The target is the ribonuclease P protein component from Bacillota.

Target sequence: MKKAYRLKSRLAFQSVYAQGRSVANRAAVVHVLKQQAGTPTRVGFAAGRKLGKAVVRNRAKRRLREAVRLLWPRVRQGYYIVVIARQAALDMPFPELRQKVEELFERAGLLQREG

Starting minibinder sequence: MSREERQEIFRRLLSALTEELIDEEAEAESEEDLRYYRREMREHYRSLKRFVETGDKELLKDVLSFLGLKF

Structure prediction before any mutation:
């Protein structure tokens, strides 16, 4: 389950980052590249070296992964997604981080319509 | 230069380019700066792809300069 929807290919990650459209807020930048019909949606996470040492970067990534995990039942299929942590993601209260991530996914057109 | 050699150059430069631009996005202070870095990434990626396709080493010039590497 945890790795079923993760981007595993470095080249795929870099391609999404380079070619995808993006939306940003204080918590993160979300890059999205549409895939062929039938492709499962996958997501990768990164935190730049300037955010801090590995422990700090891993914390930011874990917090973003959890926010996306909670949102995942509503995420549309057919996309490769890259989420880049920004400074505010490090210390933002988690309920606010969830909301900021949800806002980005909504702006990027990644969420299913609510019934 | 073979296509395989050009592909290896592509992978190495793309990796370096991605790392540098992720760092800039993490520290960007404005939406205008974020748009600038996105444009830079797209332009450099396009040049690298075309280098693989054509073999034209001049397409590497700006990417190498951005990364602080010798042409």
């Amino acid at each position: 389950m945890k790795k079923a929807y993760r981007l595993k290919s470095r080249l795929a990650f870099q391609s999404v980052y380079a070619q995808g459209r993006s939306v940003a807020n204080r918590a993160a930048v979300v890059h999205v590249l549409k895939q062929q019909a039938g492709t499962p949606t996958r997501v990768g996470f990164a935190a730049g070296r300037k955010l801090g040492k590995a422990v700090v970067r891993n914390r930011a990534k874990r917090r973003l992964r959890e926010a996306v995990r909670l949102l995942w039942p509503r995420v549309r299929q057919g996309y490769y997604i890259v989420v880049i942590a920004r400074q505010a993601a490090l210390d933002m209260p988690f309920p606010e981080l969830r909301q900021k991530v949800e806002e980005l996914f909504e702006r990027a057109g990644l969420l299913q319509r609510e019934g | 230069m073979s296509r395989e050699e050009r592909q290896e150059i592509f992978r190495r430069l793309l990796s370096a380019l991605t790392e540098e631009l992720i760092d800039e996005e993490a520290e960007a202070e404005s939406e205008e700066d974020l748009r600038y870095y996105r444009r830079e990434m797209r332009e450099h990626y396009r040049s690298l792809k075309r280098f693989v396709e054509t073999g034209d080493k001049e397409l590497l010039k700006d990417v190498l300069s951005f990364l602080g590497l010798k042409f």

All structures and binding outcomes here are predictions, with no experimental measurement behind them.

The first candidate changes A to S at position 28 of the binder, and the replacement is predicted to be deleterious. In the starting design, which remains the baseline, A28 sits in a loop and hydrogen bonds to target R86 through its backbone. Serine could in principle keep that bond, but the candidate has no reliably modelled binding position, so the cause is unclear.

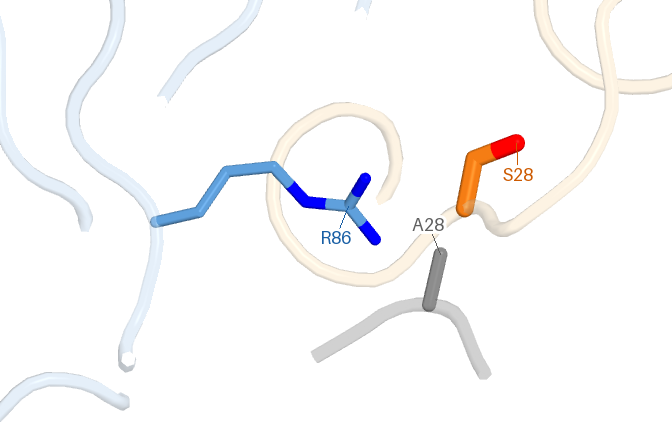
A to S at binder position 28 beside target R86, with the old side chain in gray, the new one in orange and the target in blue. The close-ups each come from a single predicted structure, whose polar contacts are dashed; the text goes by what most predictions agree on, which may be fewer bonds.

Replacing R with K at position 42 is predicted to be neutral. In the binder's second helix, R42 hydrogen bonds to the backbone of target G20. Lysine, also a long, positively charged donor, reaches the backbones of both Q19 and G20. Binder E25 adds a backbone hydrogen bond to target R86, and binder A26 meets target L51. These extra contacts bring no clear advantage, and the baseline keeps arginine.

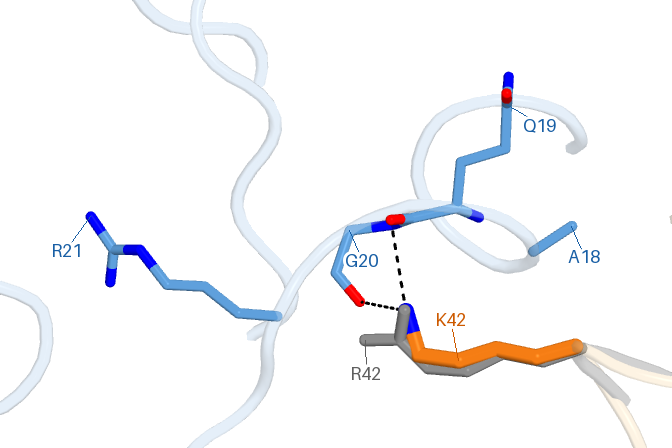
R to K at binder position 42, with target A18, Q19, G20 and R21.

With L to I at position 21, the modelled interaction gets weaker. L21, in the binder's first helix, rests against target Y17 and makes a backbone hydrogen bond to it. Isoleucine branches closer to the backbone and may fit this helical site less well, although the candidate's placement is too uncertain to show that.

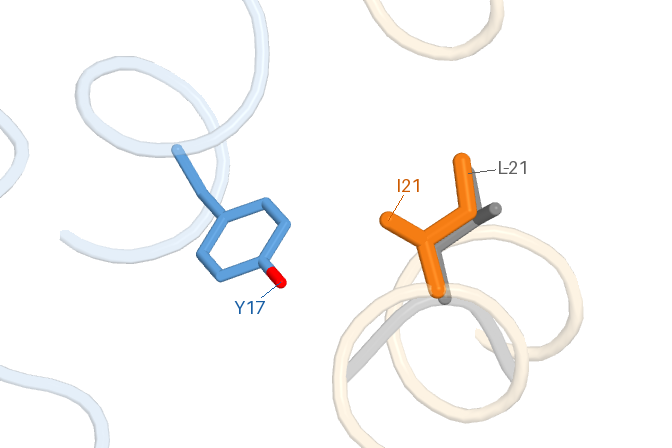
L to I at binder position 21, next to target Y17.

The next candidate, R to V at position 42, gives a predicted loss. No dependable bound structure emerges. Unlike arginine and lysine, valine is short and has no side-chain donor for the backbone of target G20, which plausibly explains why it fares worse than either.

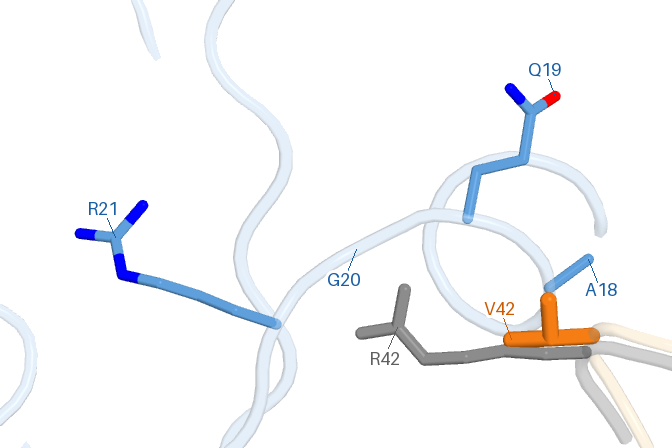
R to V at binder position 42, facing target A18, Q19, G20 and R21.

Combining E to D at position 27 with A to I at position 28 is predicted to destabilize the complex. In the baseline, binder E27 lies against target K50 at the end of the first helix, just before the loop contact with target R86. One replacement shortens an acidic side chain and the other adds bulk. Their effects cannot be separated, and the new contacts are uncertain.

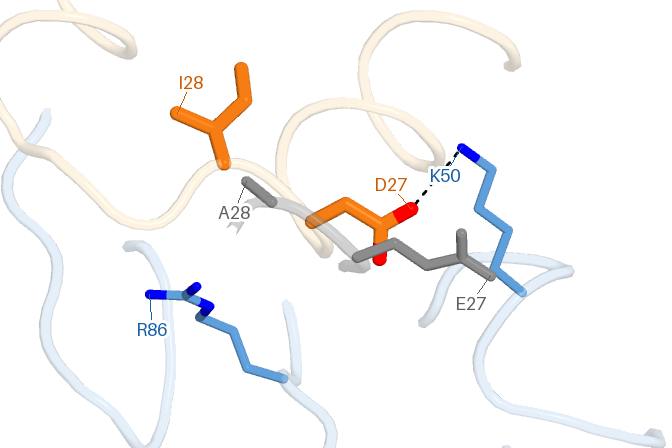
E to D at binder position 27 and A to I at position 28, with target K50 and R86.

Another candidate pairs E to W at position 19 with L to S at position 34, and predicted affinity decreases. Binder E19, in the first helix, forms a salt bridge with target R49, while binder L34, in the second, only grazes target A24, V29 and R86. The pair removes a negative charge at one site and a hydrophobic side chain at the other. Either could matter, and the candidate has no clear binding mode.

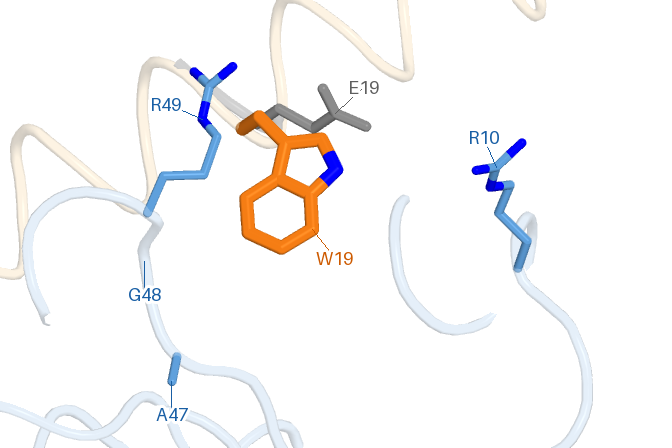
E to W at binder position 19, among target R10, A47, G48 and R49.

Changing E to D at position 25 is predicted to be deleterious. From the binder's first helix, E25 hydrogen bonds to target Y17 and H31 and lies against Y17 and V29. Aspartate keeps the charge but is one methylene shorter. This suggests that reach matters here, though the candidate cannot be placed well enough to tell which contacts suffer.

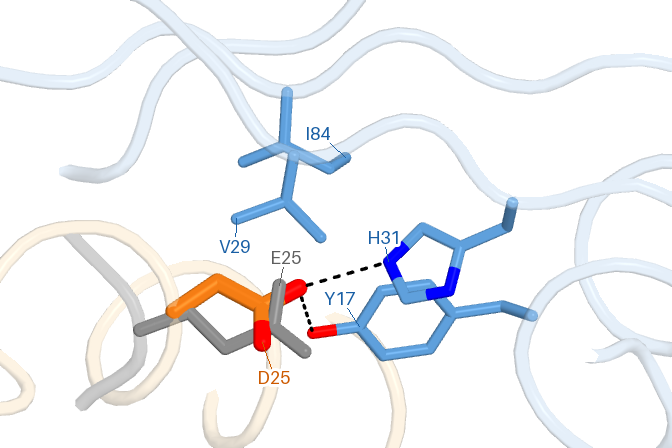
E to D at binder position 25, with target Y17, V29, H31 and I84.

For D to E at position 23, the result is a predicted loss. Binder D23, also in the first helix, nestles against target G48, R49 and K50, making both a salt bridge with R49 and a hydrogen bond to its backbone. A longer acid may be unable to satisfy both at once, but there is no trustworthy model of the new contacts.

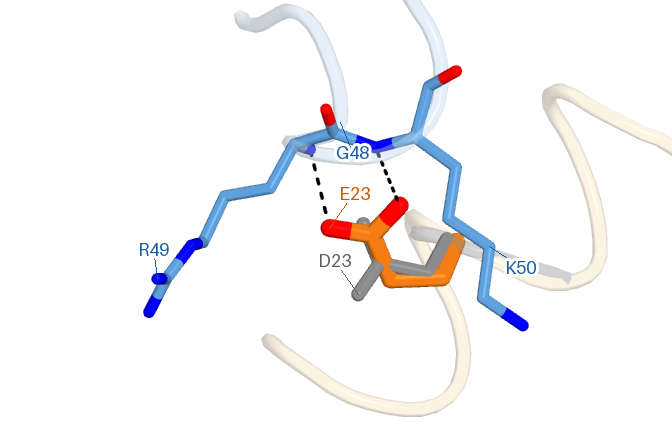
D to E at binder position 23, beside target G48, R49 and K50.

At the same site, D to Y at position 23 weakens the modelled interaction. The bound arrangement is again unresolved. Tyrosine cannot form the salt bridge with target R49 and needs much more room. Taken with the glutamate result, this suggests that the site favors both negative charge and a short side chain.

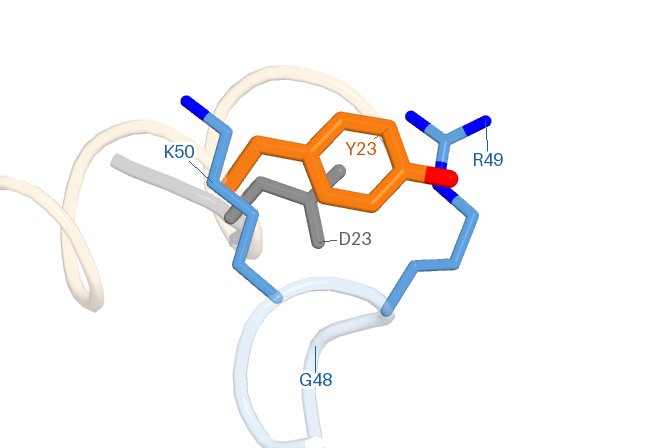
D to Y at binder position 23, overlaid on the baseline pose with target G48, R49 and K50.

Replacing A with W at position 28 lowers predicted affinity. A large indole ring might disturb the binder loop whose backbone meets target R86. However, the candidate has no reliable placement, and bulk alone would not explain the earlier loss with serine.

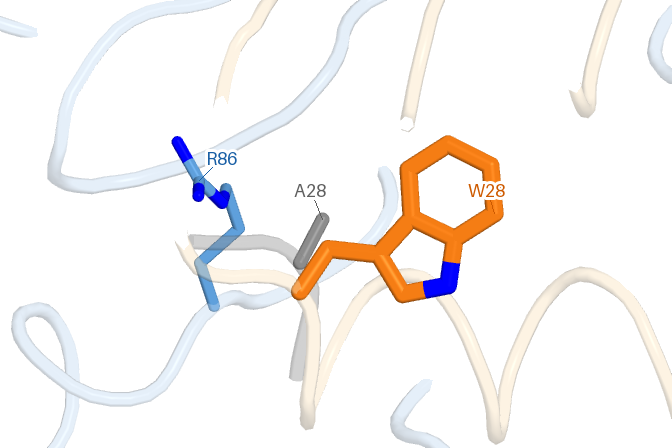
A to W at binder position 28, superimposed on the baseline pose near target R86.

A to D at position 28 is predicted to destabilize the complex. An acid near target R86 might seem complementary, yet no convincing bound structure results. Serine, tryptophan and aspartate all fare worse than alanine despite their different chemistry, so alanine may suit the local backbone shape where the binder's first helix ends. The starting design is still the baseline.

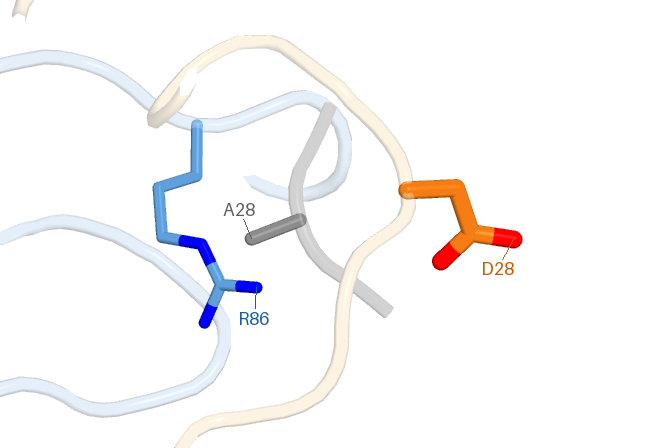
A to D at binder position 28, laid onto the baseline pose beside target R86.

The candidate with L to F at position 34 gives a predicted gain. Where leucine only skims the target, phenylalanine packs against target S22, A24 and V29. Its broad ring probably covers these small strand residues more fully. Elsewhere, binder D23 gains a hydrogen bond to the backbone of target K50, and the backbones of binder E25 and A26 bond to target R86. This candidate becomes the baseline.

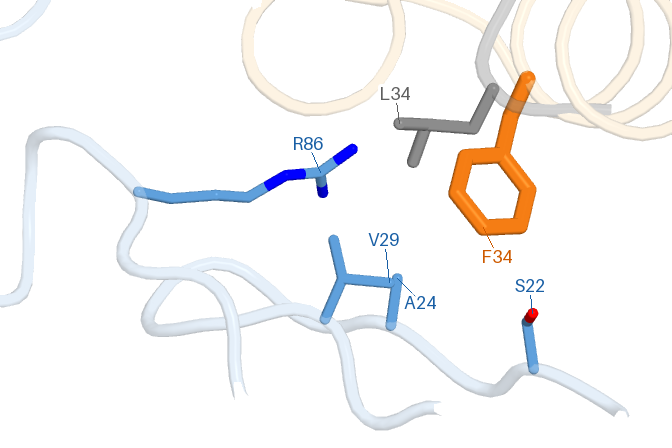
L to F at binder position 34, with target S22, A24, V29 and R86.

On this baseline, A to S at position 28 is predicted to be deleterious. Alanine now makes only glancing contact with target R86, whereas serine hydrogen bonds to it. Target R10 also gains a hydrogen bond from binder S15 and a salt bridge with binder E19. The added contacts do not explain the loss, which does agree with the earlier preference for alanine. A28 stays.

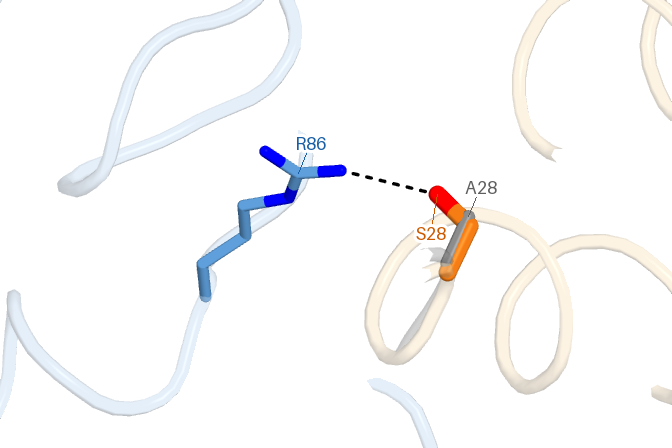
A to S at binder position 28, shown with target R86.

When F changes to V at position 10, the modelled interaction gets weaker. F10, in the binder's first helix, just brushes target L11, and valine makes no persistent target contact. Binder T18 also loses its packing against target Q14. Phenylalanine may help shape or position the helix despite its marginal direct contact, and it is retained.

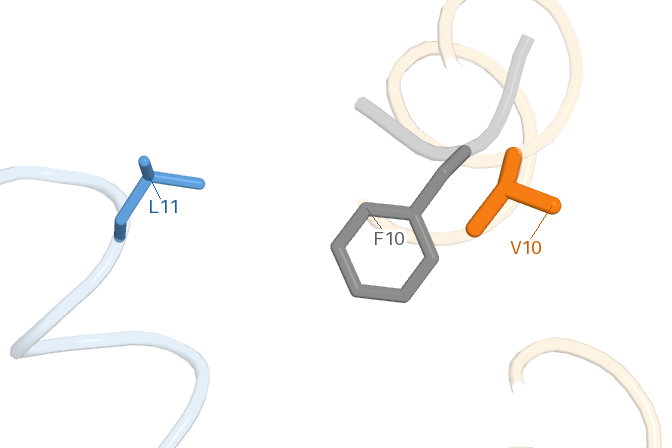
F to V at binder position 10, near target L11.

Reversing a charge with E to R at position 19 is predicted to be neutral. The salt bridge with target R49 disappears, and the new arginine lies against R49 despite their like charges. Binder D23 also stops packing against R49. The lost bridge may contribute little, or the new packing may offset it. The baseline keeps E19.

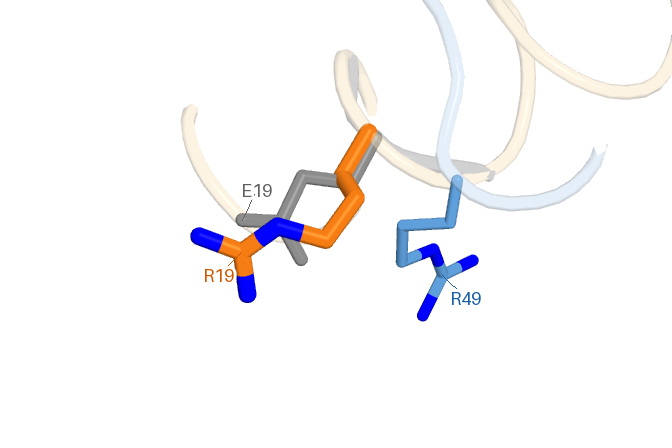
E to R at binder position 19, alongside target R49.

R to K at position 42, now in the presence of binder F34, is predicted to be beneficial. Lysine keeps the hydrogen bond to the backbone of target G20, while binder D23 loses its packing against target R49, so the contacts do not account for the gain. The same replacement is neutral in the starting design, suggesting that its value depends on context. The new baseline carries F34 and K42.

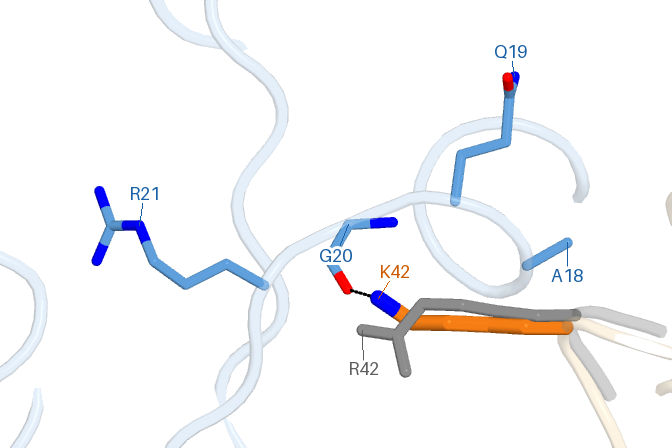
R to K at binder position 42, next to target A18, Q19, G20 and R21.

Applied to this baseline, E to D at position 25 produces a large predicted loss. Here binder E25 packs against and hydrogen bonds to target Y17, while its backbone bonds to target R86. The aspartate candidate again lacks a well-defined binding position. Losses in two backgrounds support the inference that glutamate's length matters, and E25 is kept.

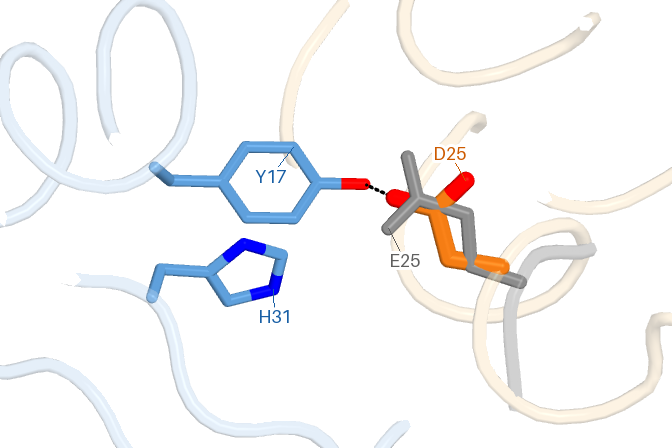
E to D at binder position 25, with target Y17 and H31.

With L to M at position 21 and E to L at position 24, predicted affinity increases greatly. Methionine preserves the packing and backbone hydrogen bond with target Y17. At position 24, also in the first helix, a salt bridge with target K50 is lost, and leucine makes no consistent target contact. Flexible methionine may fit the tyrosine ring better, or leucine may favor the helix and ease repulsion in an acidic stretch of the binder. The contacts establish neither idea, and neither replacement can be credited alone. Both are carried forward.

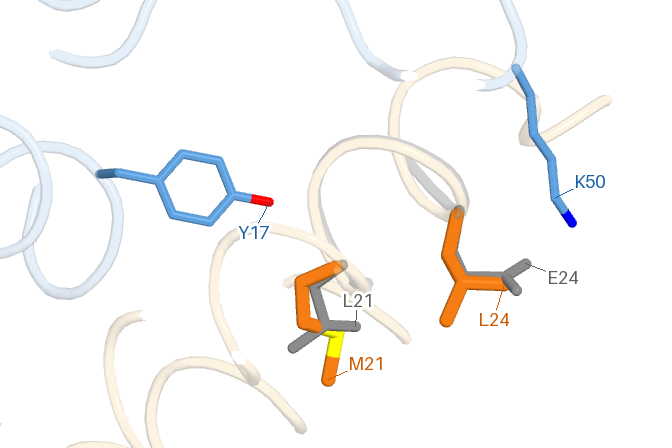
L to M at binder position 21 and E to L at position 24, with target Y17 and K50.

That candidate is the best design overall, differing from the start by M21, L24, F34 and K42. Its predicted binding is far stronger than that of the starting design, and its interface is modelled with confidence.

Final sequence: MSREERQEIFRRLLSALTEEMIDLEAEAESEEDFRYYRREMKEHYRSLKRFVETGDKELLKDVLSFLGLKF

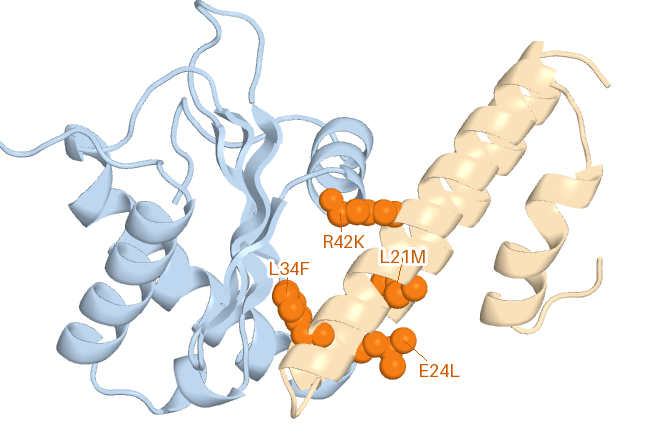
The whole final complex, with the target in pale blue, the binder in pale orange and the side chains that differ from the start as orange spheres.

The predictions favor a binder that surrounds target Y17 and offers acids to the basic pair R49 and K50. Binder T18, M21, I22, E25 and M41 all pack around Y17, while binder E19, E20 and D23 form salt bridges with target R49 and binder E27 forms one with target K50. Side-chain length appears to matter alongside charge, with short aspartate favored at position 23 and longer glutamate at position 25. Other salt bridges look more dispensable: position 19 tolerates arginine, and leucine at 24 is favored when paired with methionine at 21.

On the binder's second helix, the predictions favor phenylalanine at position 34 to cover target S22, A24 and V29. They also favor a long, positive donor at position 42 for the target backbone around G20, with lysine preferred once F34 is present. Binder R38 and Y45 add hydrogen bonds nearby, although no candidate tests them.

The replacements to avoid, according to these models, are valine at binder position 10 or 42, isoleucine at 21, a larger residue at 23 and a shorter acid at 25. Position 28 is best left as alanine, even when an alternative adds hydrogen bonds, since more contacts with this target do not reliably mean higher predicted affinity.